# Fitting a minibinder to the helical face of BR63_02195

The site on UPF0342 protein BR63_02195, from Clostridia, posed a problem of mixed chemistry. Its helices displayed leucine, methionine and aromatic side chains among lysines, glutamates and glutamines, so a binder had to cover greasy patches without stranding the polar groups beside them. All structures and binding outcomes described here came from a predictive model, and none was measured.

The target sequence, possibly one domain of the protein: MVYDKAHELAKALRFSPEYRQFKEAKEKISRNPESQKILEDFHKKQLEIQTMQMLGKEIPPEKMREYEKMSEILNYHPSVREFLQAEYKIAQMFADIQKILAEALDLELPKNE

The starting 66-residue minibinder: SEEELRELYKEFAEKQVKKFGKRDDEGARKIVRAAKTLIEAVESGEGLDVIRFYRFEVINNYKRLQ

A model of the two together, with the target as the first chain:
């Protein structure tokens, strides 16, 4: 049954090393206000740069230098770096799962009703 | 603060709807759909983890268009 397989997938994700790494890193950050602030600042800068890229704007060299400095700070805050890496890995897993489903159902073809 | 991040994610998504909402191609429609979902997640009070996953969807659809 399709839904039995969906539940098996959900269980596999919940017990995956990727999900465990994410939850552990998130817990460490929740106990450290400095790490929370660094994560917040990094997310803001990352989002600003991503917005400029998606709008087709060139990124000013000073903003790239600010991003690089912030990235260096992450070397001194491994729990924040671990969280960002784990978050990315989980997002890639979801994208891969969506691609598998789309290929199995030929959803990459036009879906005009 | 968490509220500041929520507003920034909403603004990010709104800018994508504005830029890509005028286009008629499937890639642009996927970006807009993902961005509207992100806006709704912020407005309904979803957690930041969920909001960031929807942000990845917006970005991934943009990359596929490139």
């Amino acid at each position: 049954m399709v839904y039995d397989k969906a539940h098996e997938l959900a269980k596999a994700l919940r017990f995956s090393p990727e999900y465990r790494q994410f939850k552990e890193a998130k817990e460490k950050i929740s106990r450290n206000p400095e790490s929370q602030k660094i994560l917040e600042d990094f997310h803001k800068k990352q989002l600003e740069i991503q917005t400029m890229q998606m709008l087709g704007k060139e990124i000013p060299p000073e903003k790239m230098r600010e991003y690089e400095k912030m990235s260096e700070i992450l070397n001194y805050h491994p729990s924040v770096r671990e969280f960002l890496q784990a978050e990315y890995k989980i997002a890639q897993m979801f994208a891969d799962i969506q691609k598998i489903l789309a290929e199995a159902l030929d959803l990459e073809l036009p879906k005009n009703e | 603060s968490e509220e500041e991040l929520r507003e920034l994610y909403k603004e990010f998504a709104e800018k994508q709807v504005k830029k890509f909402g005028k286009r008629d191609d499937e890639g642009a429609r996927k970006i807009v759909r993902a961005a509207k979902t992100l806006i709704e997640a912020v407005e309904s009070g979803e957690g930041l983890d969920v909001i960031r996953f929807y942000r990845f969807e917006v970005i991934n659809n943009y990359k596929r268009l490139q």

The binder met the target mainly through its helices 1 and 3. Each mutant was made from the current lead, meaning the best design so far, and compared with it.

## Polar contacts and packing along helices 1 and 3

E4Y, early in binder helix 1, ranked far worse than the starting design. Glu4 had formed a salt bridge with target Lys44, while also lying near the like charge of target Glu40. Tyrosine removed both the attraction and the repulsion, so the salt bridge may have mattered more, although the mutant could not be placed reliably enough to check.

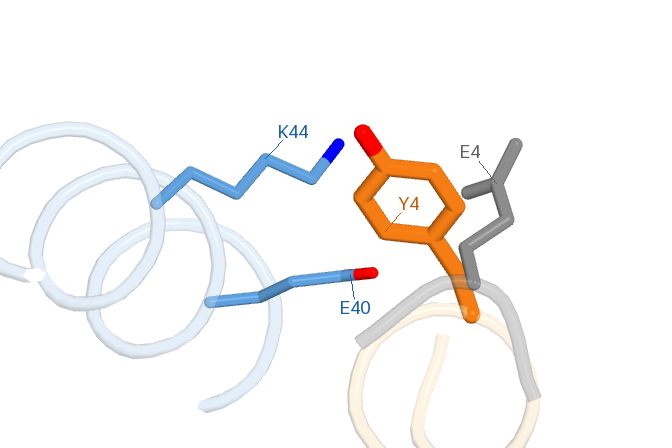
E4Y beside target Glu40 and Lys44, with the old side chain in gray, the new one in orange and target residues in blue. Here and below, any dashes link polar atoms that lie close in one sampled model; the text counts only contacts that most of the models share.

With Y9R and K19R together, computed binding went down sharply. In binder helix 1, Tyr9 had rested on target Leu47, and Lys19 had lain against target Leu55 while hydrogen bonding to the backbone of target Met54 and Leu55. No dependable bound arrangement emerged, and neither arginine could be blamed individually.

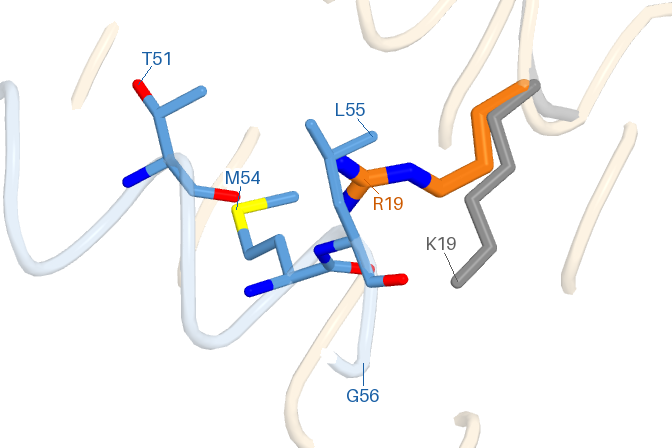
K19R, with the mutant laid onto the earlier design's pose, near target Thr51, Met54, Leu55 and Gly56.

Combining K19M with Y62V caused a large decrease in predicted affinity. Binder Tyr62, in helix 3, had touched target Met54 and hydrogen bonded to the backbone of target Gln53. Neither new side chain could donate the hydrogen bonds that Lys19 and Tyr62 had made. That was a plausible cost, but the mutant's position on the target was too uncertain to confirm it.

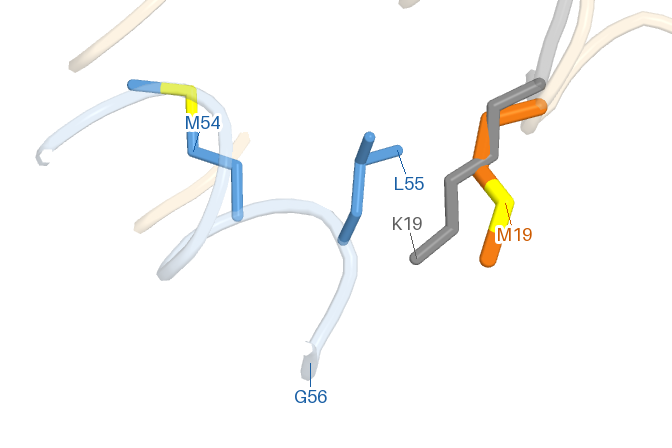
K19M beside target Met54, Leu55 and Gly56.

The pair L8R and D49E was predicted to be strongly deleterious. Binder Leu8 had leaned on target Lys44, while Asp49 in helix 3 had met target Phe22 and formed a salt bridge with target Lys26. Arginine might have been repelled by Lys44, or the longer glutamate might have fitted poorly; without a trustworthy model of the complex, both remained guesses.

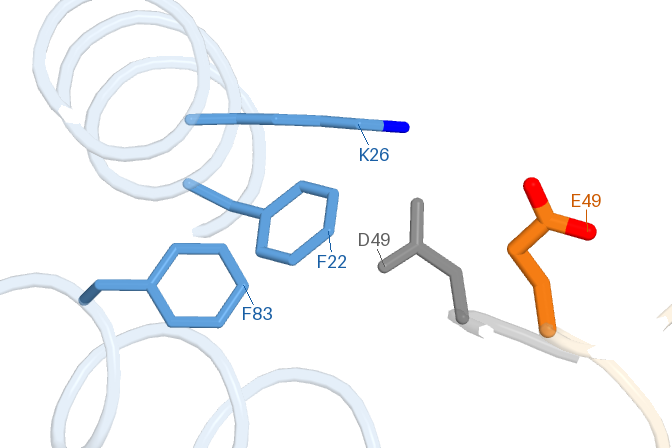
D49E near target Phe22, Lys26 and Phe83.

I59A, in helix 3, ranked about the same and was not kept. Alanine retained little of the isoleucine's contact with target Gln50, but binder Phe12 now reached that glutamine, perhaps compensating. Binder Lys19 also lost its hydrogen bond to the backbone of target Leu55, with no evident net cost.

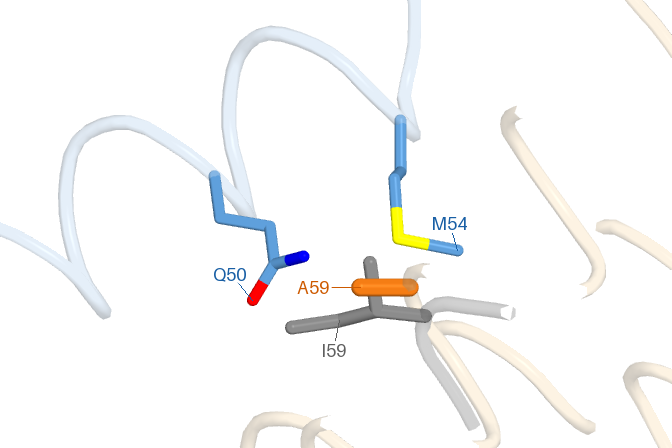
I59A beside target Gln50 and Met54.

Predicted affinity decreased with R52H. Arg52 in binder helix 3 had sat against target His43 and Glu87, forming a salt bridge with the latter. Histidine stayed against His43 and hydrogen bonded to it, but lost Glu87. A shorter, mostly uncharged side chain was probably a poor substitute opposite that carboxylate.

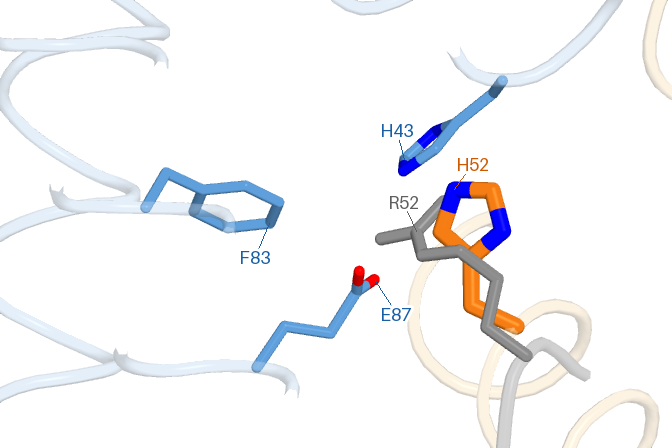
R52H among target His43, Phe83 and Glu87.

## Helix 1 and the flanking helix 2

L5M ranked far better, and this mutant became the current lead. Binder Leu5 had contacted target Glu40 and Lys44; methionine kept both and also reached target His43. Its longer, unbranched chain likely settled more fully against the histidine ring and the hydrocarbon stems of the charged residues.

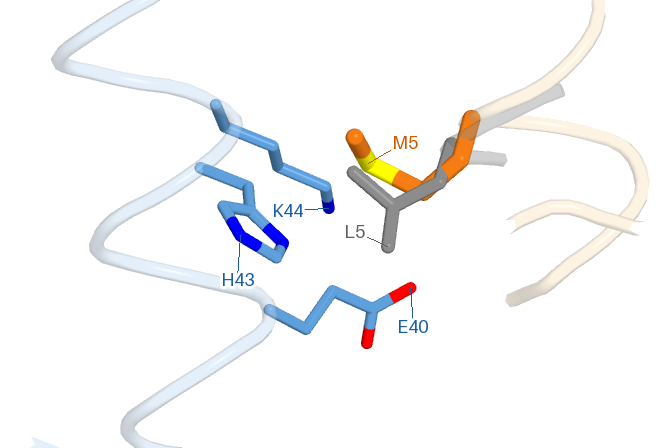
L5M beside target Glu40, His43 and Lys44.

When E4S and F12I were added to the Met5 lead, computed binding went down. Ser4 could not keep the salt bridge to target Lys44, and Ile12 retained target Leu47 and Thr51 but lost Met54, which the phenyl ring had reached. Other contacts shifted too, with binder Arg52 replacing Arg55 as the hydrogen bond partner of target Gln46. Either smaller side chain could have been responsible.

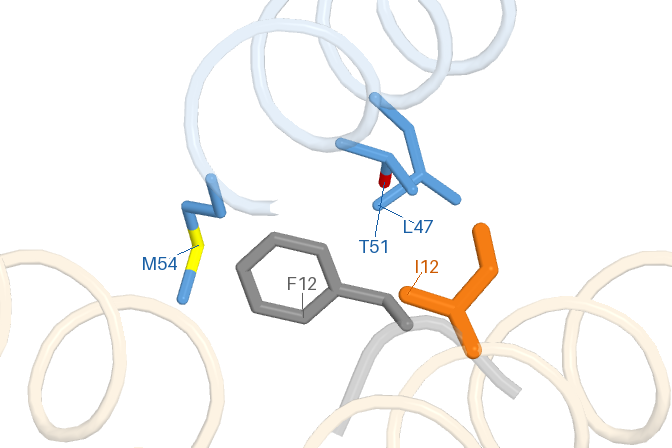
F12I facing target Leu47, Thr51 and Met54.

E26R with E57N was predicted to be neutral, leaving the lead unchanged. In binder helix 2, Glu26 had lain against the similarly charged target Glu108, whereas Arg26 touched target Leu109 and formed a salt bridge with target Glu113. Binder position 57 only grazed the target in either form. The more attractive charge pairing brought no net gain in this combination.

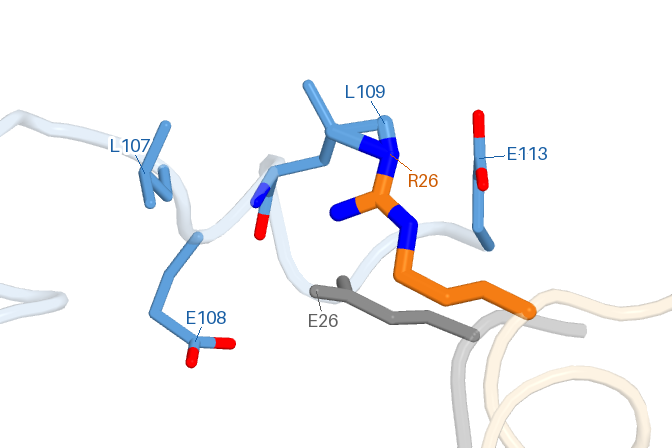
E26R near target Leu107, Glu108, Leu109 and Glu113.

M5I ranked worse than the current lead. Isoleucine kept target Glu40 but gave up His43 and Lys44, and the backbone hydrogen bond from binder Ser1 to Glu40 disappeared. Since both leucine and isoleucine trailed methionine, reach and flexibility appeared to count here beyond hydrophobicity alone.

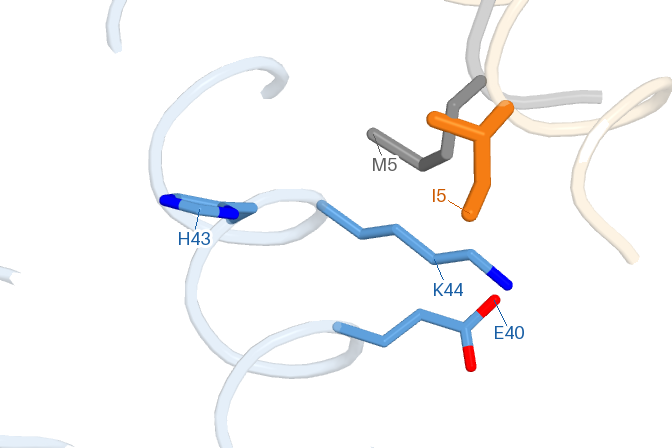
M5I beside target Glu40, His43 and Lys44.

Q16M together with E26R increased predicted affinity, and both mutations joined L5M in the current lead. Binder Gln16 had touched target Met54; Met16 covered target Leu55 as well, a sensible match for this nonpolar patch, although binder Val58 lost its contact with Met54. Arg26 removed the like-charge pairing with target Glu108 but only skimmed target Leu109 and Lys111. The contacts pointed toward Met16, yet neither mutation was tested alone.

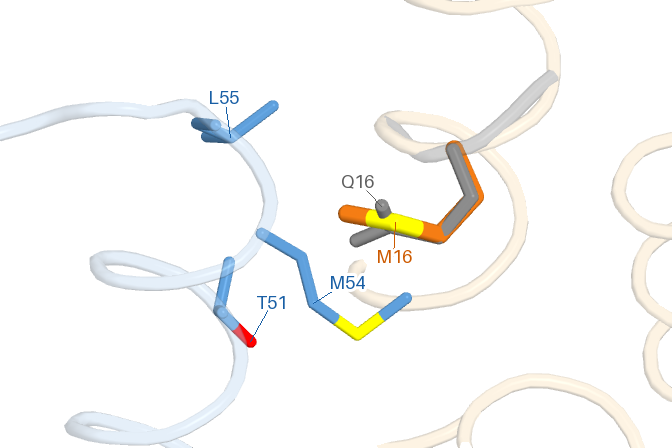
Q16M near target Thr51, Met54 and Leu55.

## The rim and the patch around target Met54

V32A, in helix 2, left computed binding essentially unchanged and was not carried forward. Neither side chain had a lasting contact with the target. Elsewhere, binder Lys19 gained a hydrogen bond to the backbone of target Met54, while binder Arg55 lost one to target Gln50.

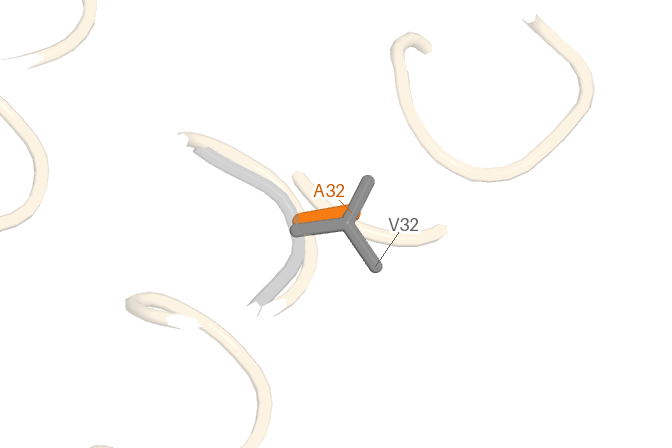
V32A, with no target residue close enough to draw.

The helix 1 mutant carrying K15L and F20Y ranked level with the current lead, which stayed in place. Leu15 lay against target Leu55 as the lysine had. Binder Phe20 had only brushed target Met54, and tyrosine added a hydrogen bond to that residue's backbone, possibly worth little because it replaced bonds to water.

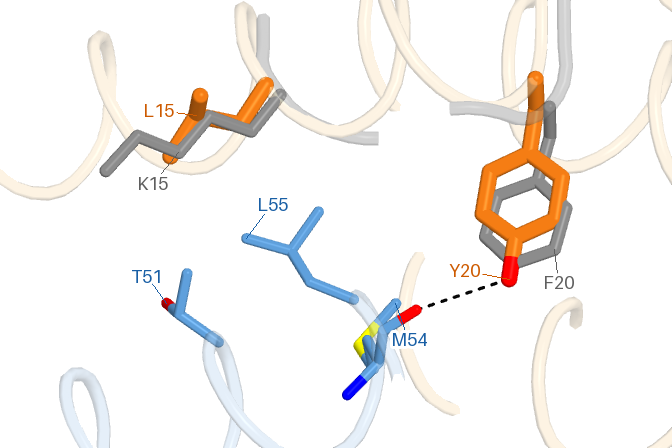
K15L and F20Y near target Thr51, Met54 and Leu55.

The charge reversals D24K and R64E were predicted to be neutral together and were not adopted. Binder position 24, in a loop, had no consistent partner on the target, and position 64 in helix 3 traded a glancing contact with target Ala95 for one with Lys99. Binder Tyr62 lost its hydrogen bond to the backbone of target Gln53, suggesting that this bond alone was dispensable.

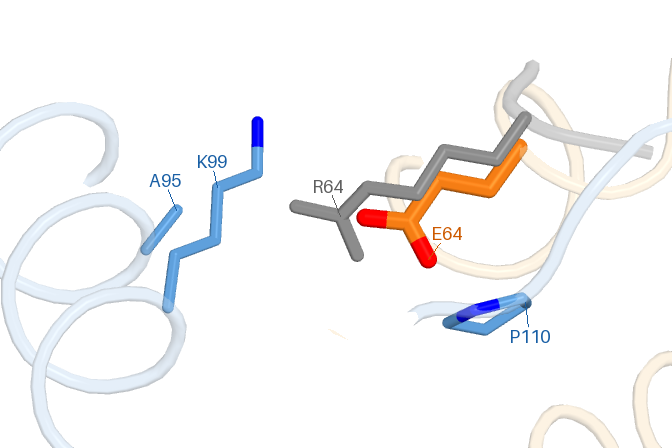
R64E near target Ala95, Lys99 and Pro110.

L8E plus F20M sent computed binding steeply down. Glu8 made only faint contact with target Lys44 and Leu47, where leucine had been seated against the lysine, and binder Glu4 lost its packing there too. Met20 gave up an already marginal contact with target Met54. Position 8 may have needed nonpolar surface more than an opposite charge, which would also fit the earlier L8R result, but both mutants carried a second mutation.

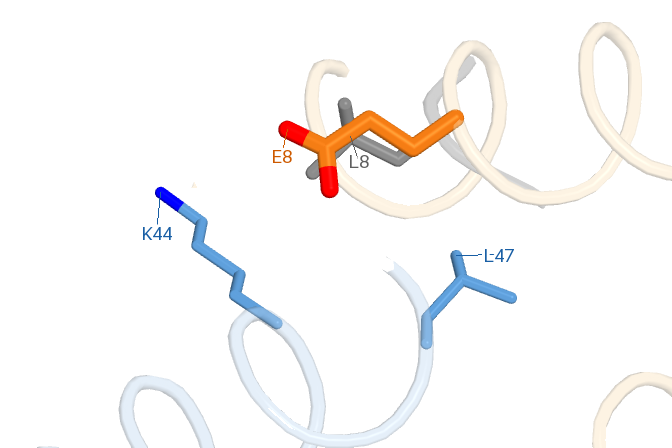
L8E beside target Lys44 and Leu47.

Pairing K15L with V32A made no real difference to predicted affinity, and the lead stood. Binder Leu15 again preserved the contact with target Leu55, and Ala32 stayed out of the interface. A leucine or the carbon chain of a lysine seemed to serve equally at position 15.

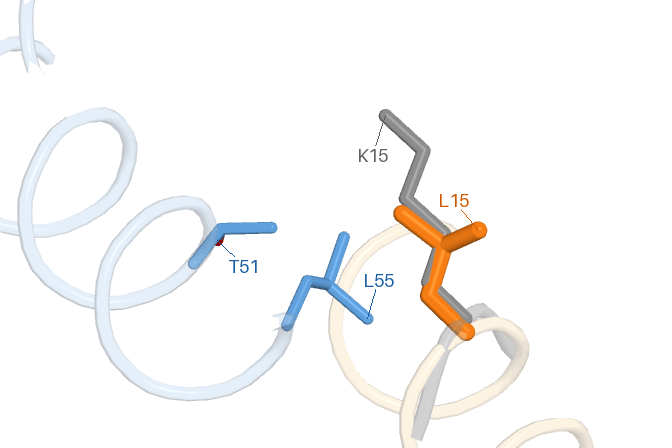
K15L beside target Thr51 and Leu55.

## Aliphatic side chains on helix 3

V50L ranked about even with the current lead and was set aside. Neither residue engaged the target consistently. Binder Phe53 picked up a contact with target Phe22, without a detectable benefit.

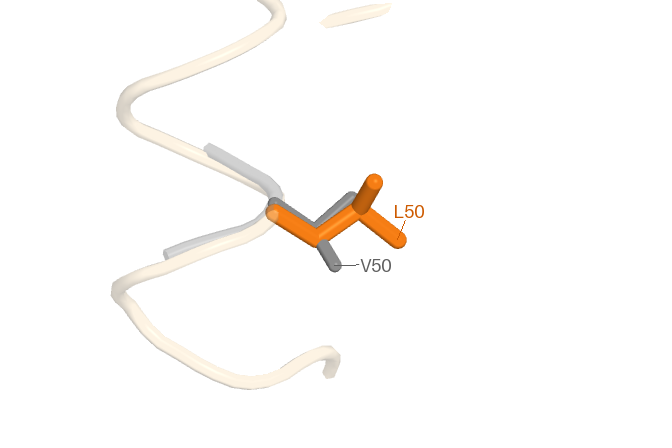
V50L, with no target residue near enough to be shown.

I59V was predicted to be neutral and was not retained. The smaller valine still rested on target Gln50. Taken with the alanine result, this suggested that bulk at binder position 59 contributed little.

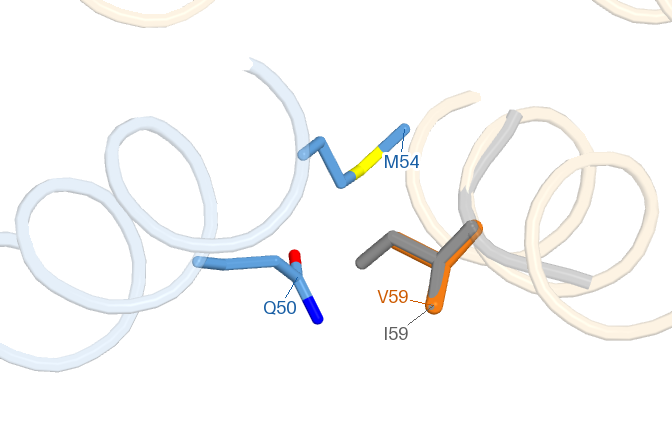
I59V beside target Gln50 and Met54.

## The interface as a whole

The best design carried L5M, Q16M and E26R. It ranked far better than the start, and its interface was predicted with confidence.

Its sequence: SEEEMRELYKEFAEKMVKKFGKRDDRGARKIVRAAKTLIEAVESGEGLDVIRFYRFEVINNYKRLQ

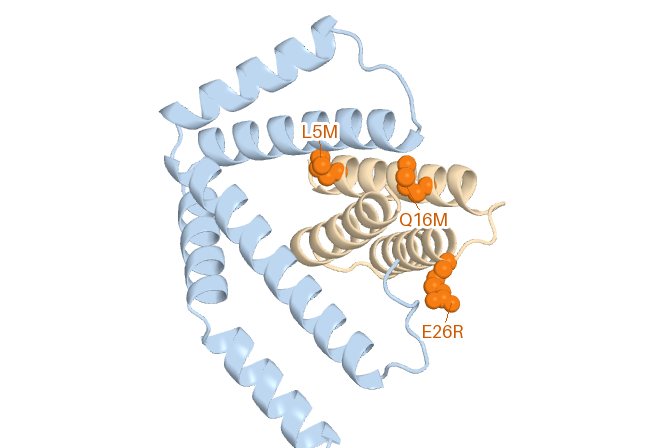
The final complex, with the target in pale blue, the binder in pale orange and the side chains changed by L5M, Q16M and E26R as orange spheres.

The predictions favored a nonpolar stripe along binder helix 1. The clearest preference was for a long, flexible methionine at position 5, against target Glu40, His43 and Lys44. On the weaker evidence of paired mutations, they also favored keeping binder Leu8 against target Lys44 and the aromatic Tyr9 and Phe12 around target Leu47, and placing Met16 over target Met54 and Leu55, accompanied by Arg26 in helix 2.

Around that stripe, they favored matched charges: binder Glu4 with target Lys44, Arg52 with target Glu87 and, less certainly, Asp49 with target Lys26. The best design also kept Lys19 and Tyr62 as hydrogen bond donors to the target backbone. Binder positions 15, 32, 50 and 59 tolerated the mutations tried but offered no gain. The changes to avoid, as far as the predictions showed, were breaking the salt bridges at 4 or 52, using a branched side chain at 5 and, more tentatively, putting a charge at 8 or replacing Lys19.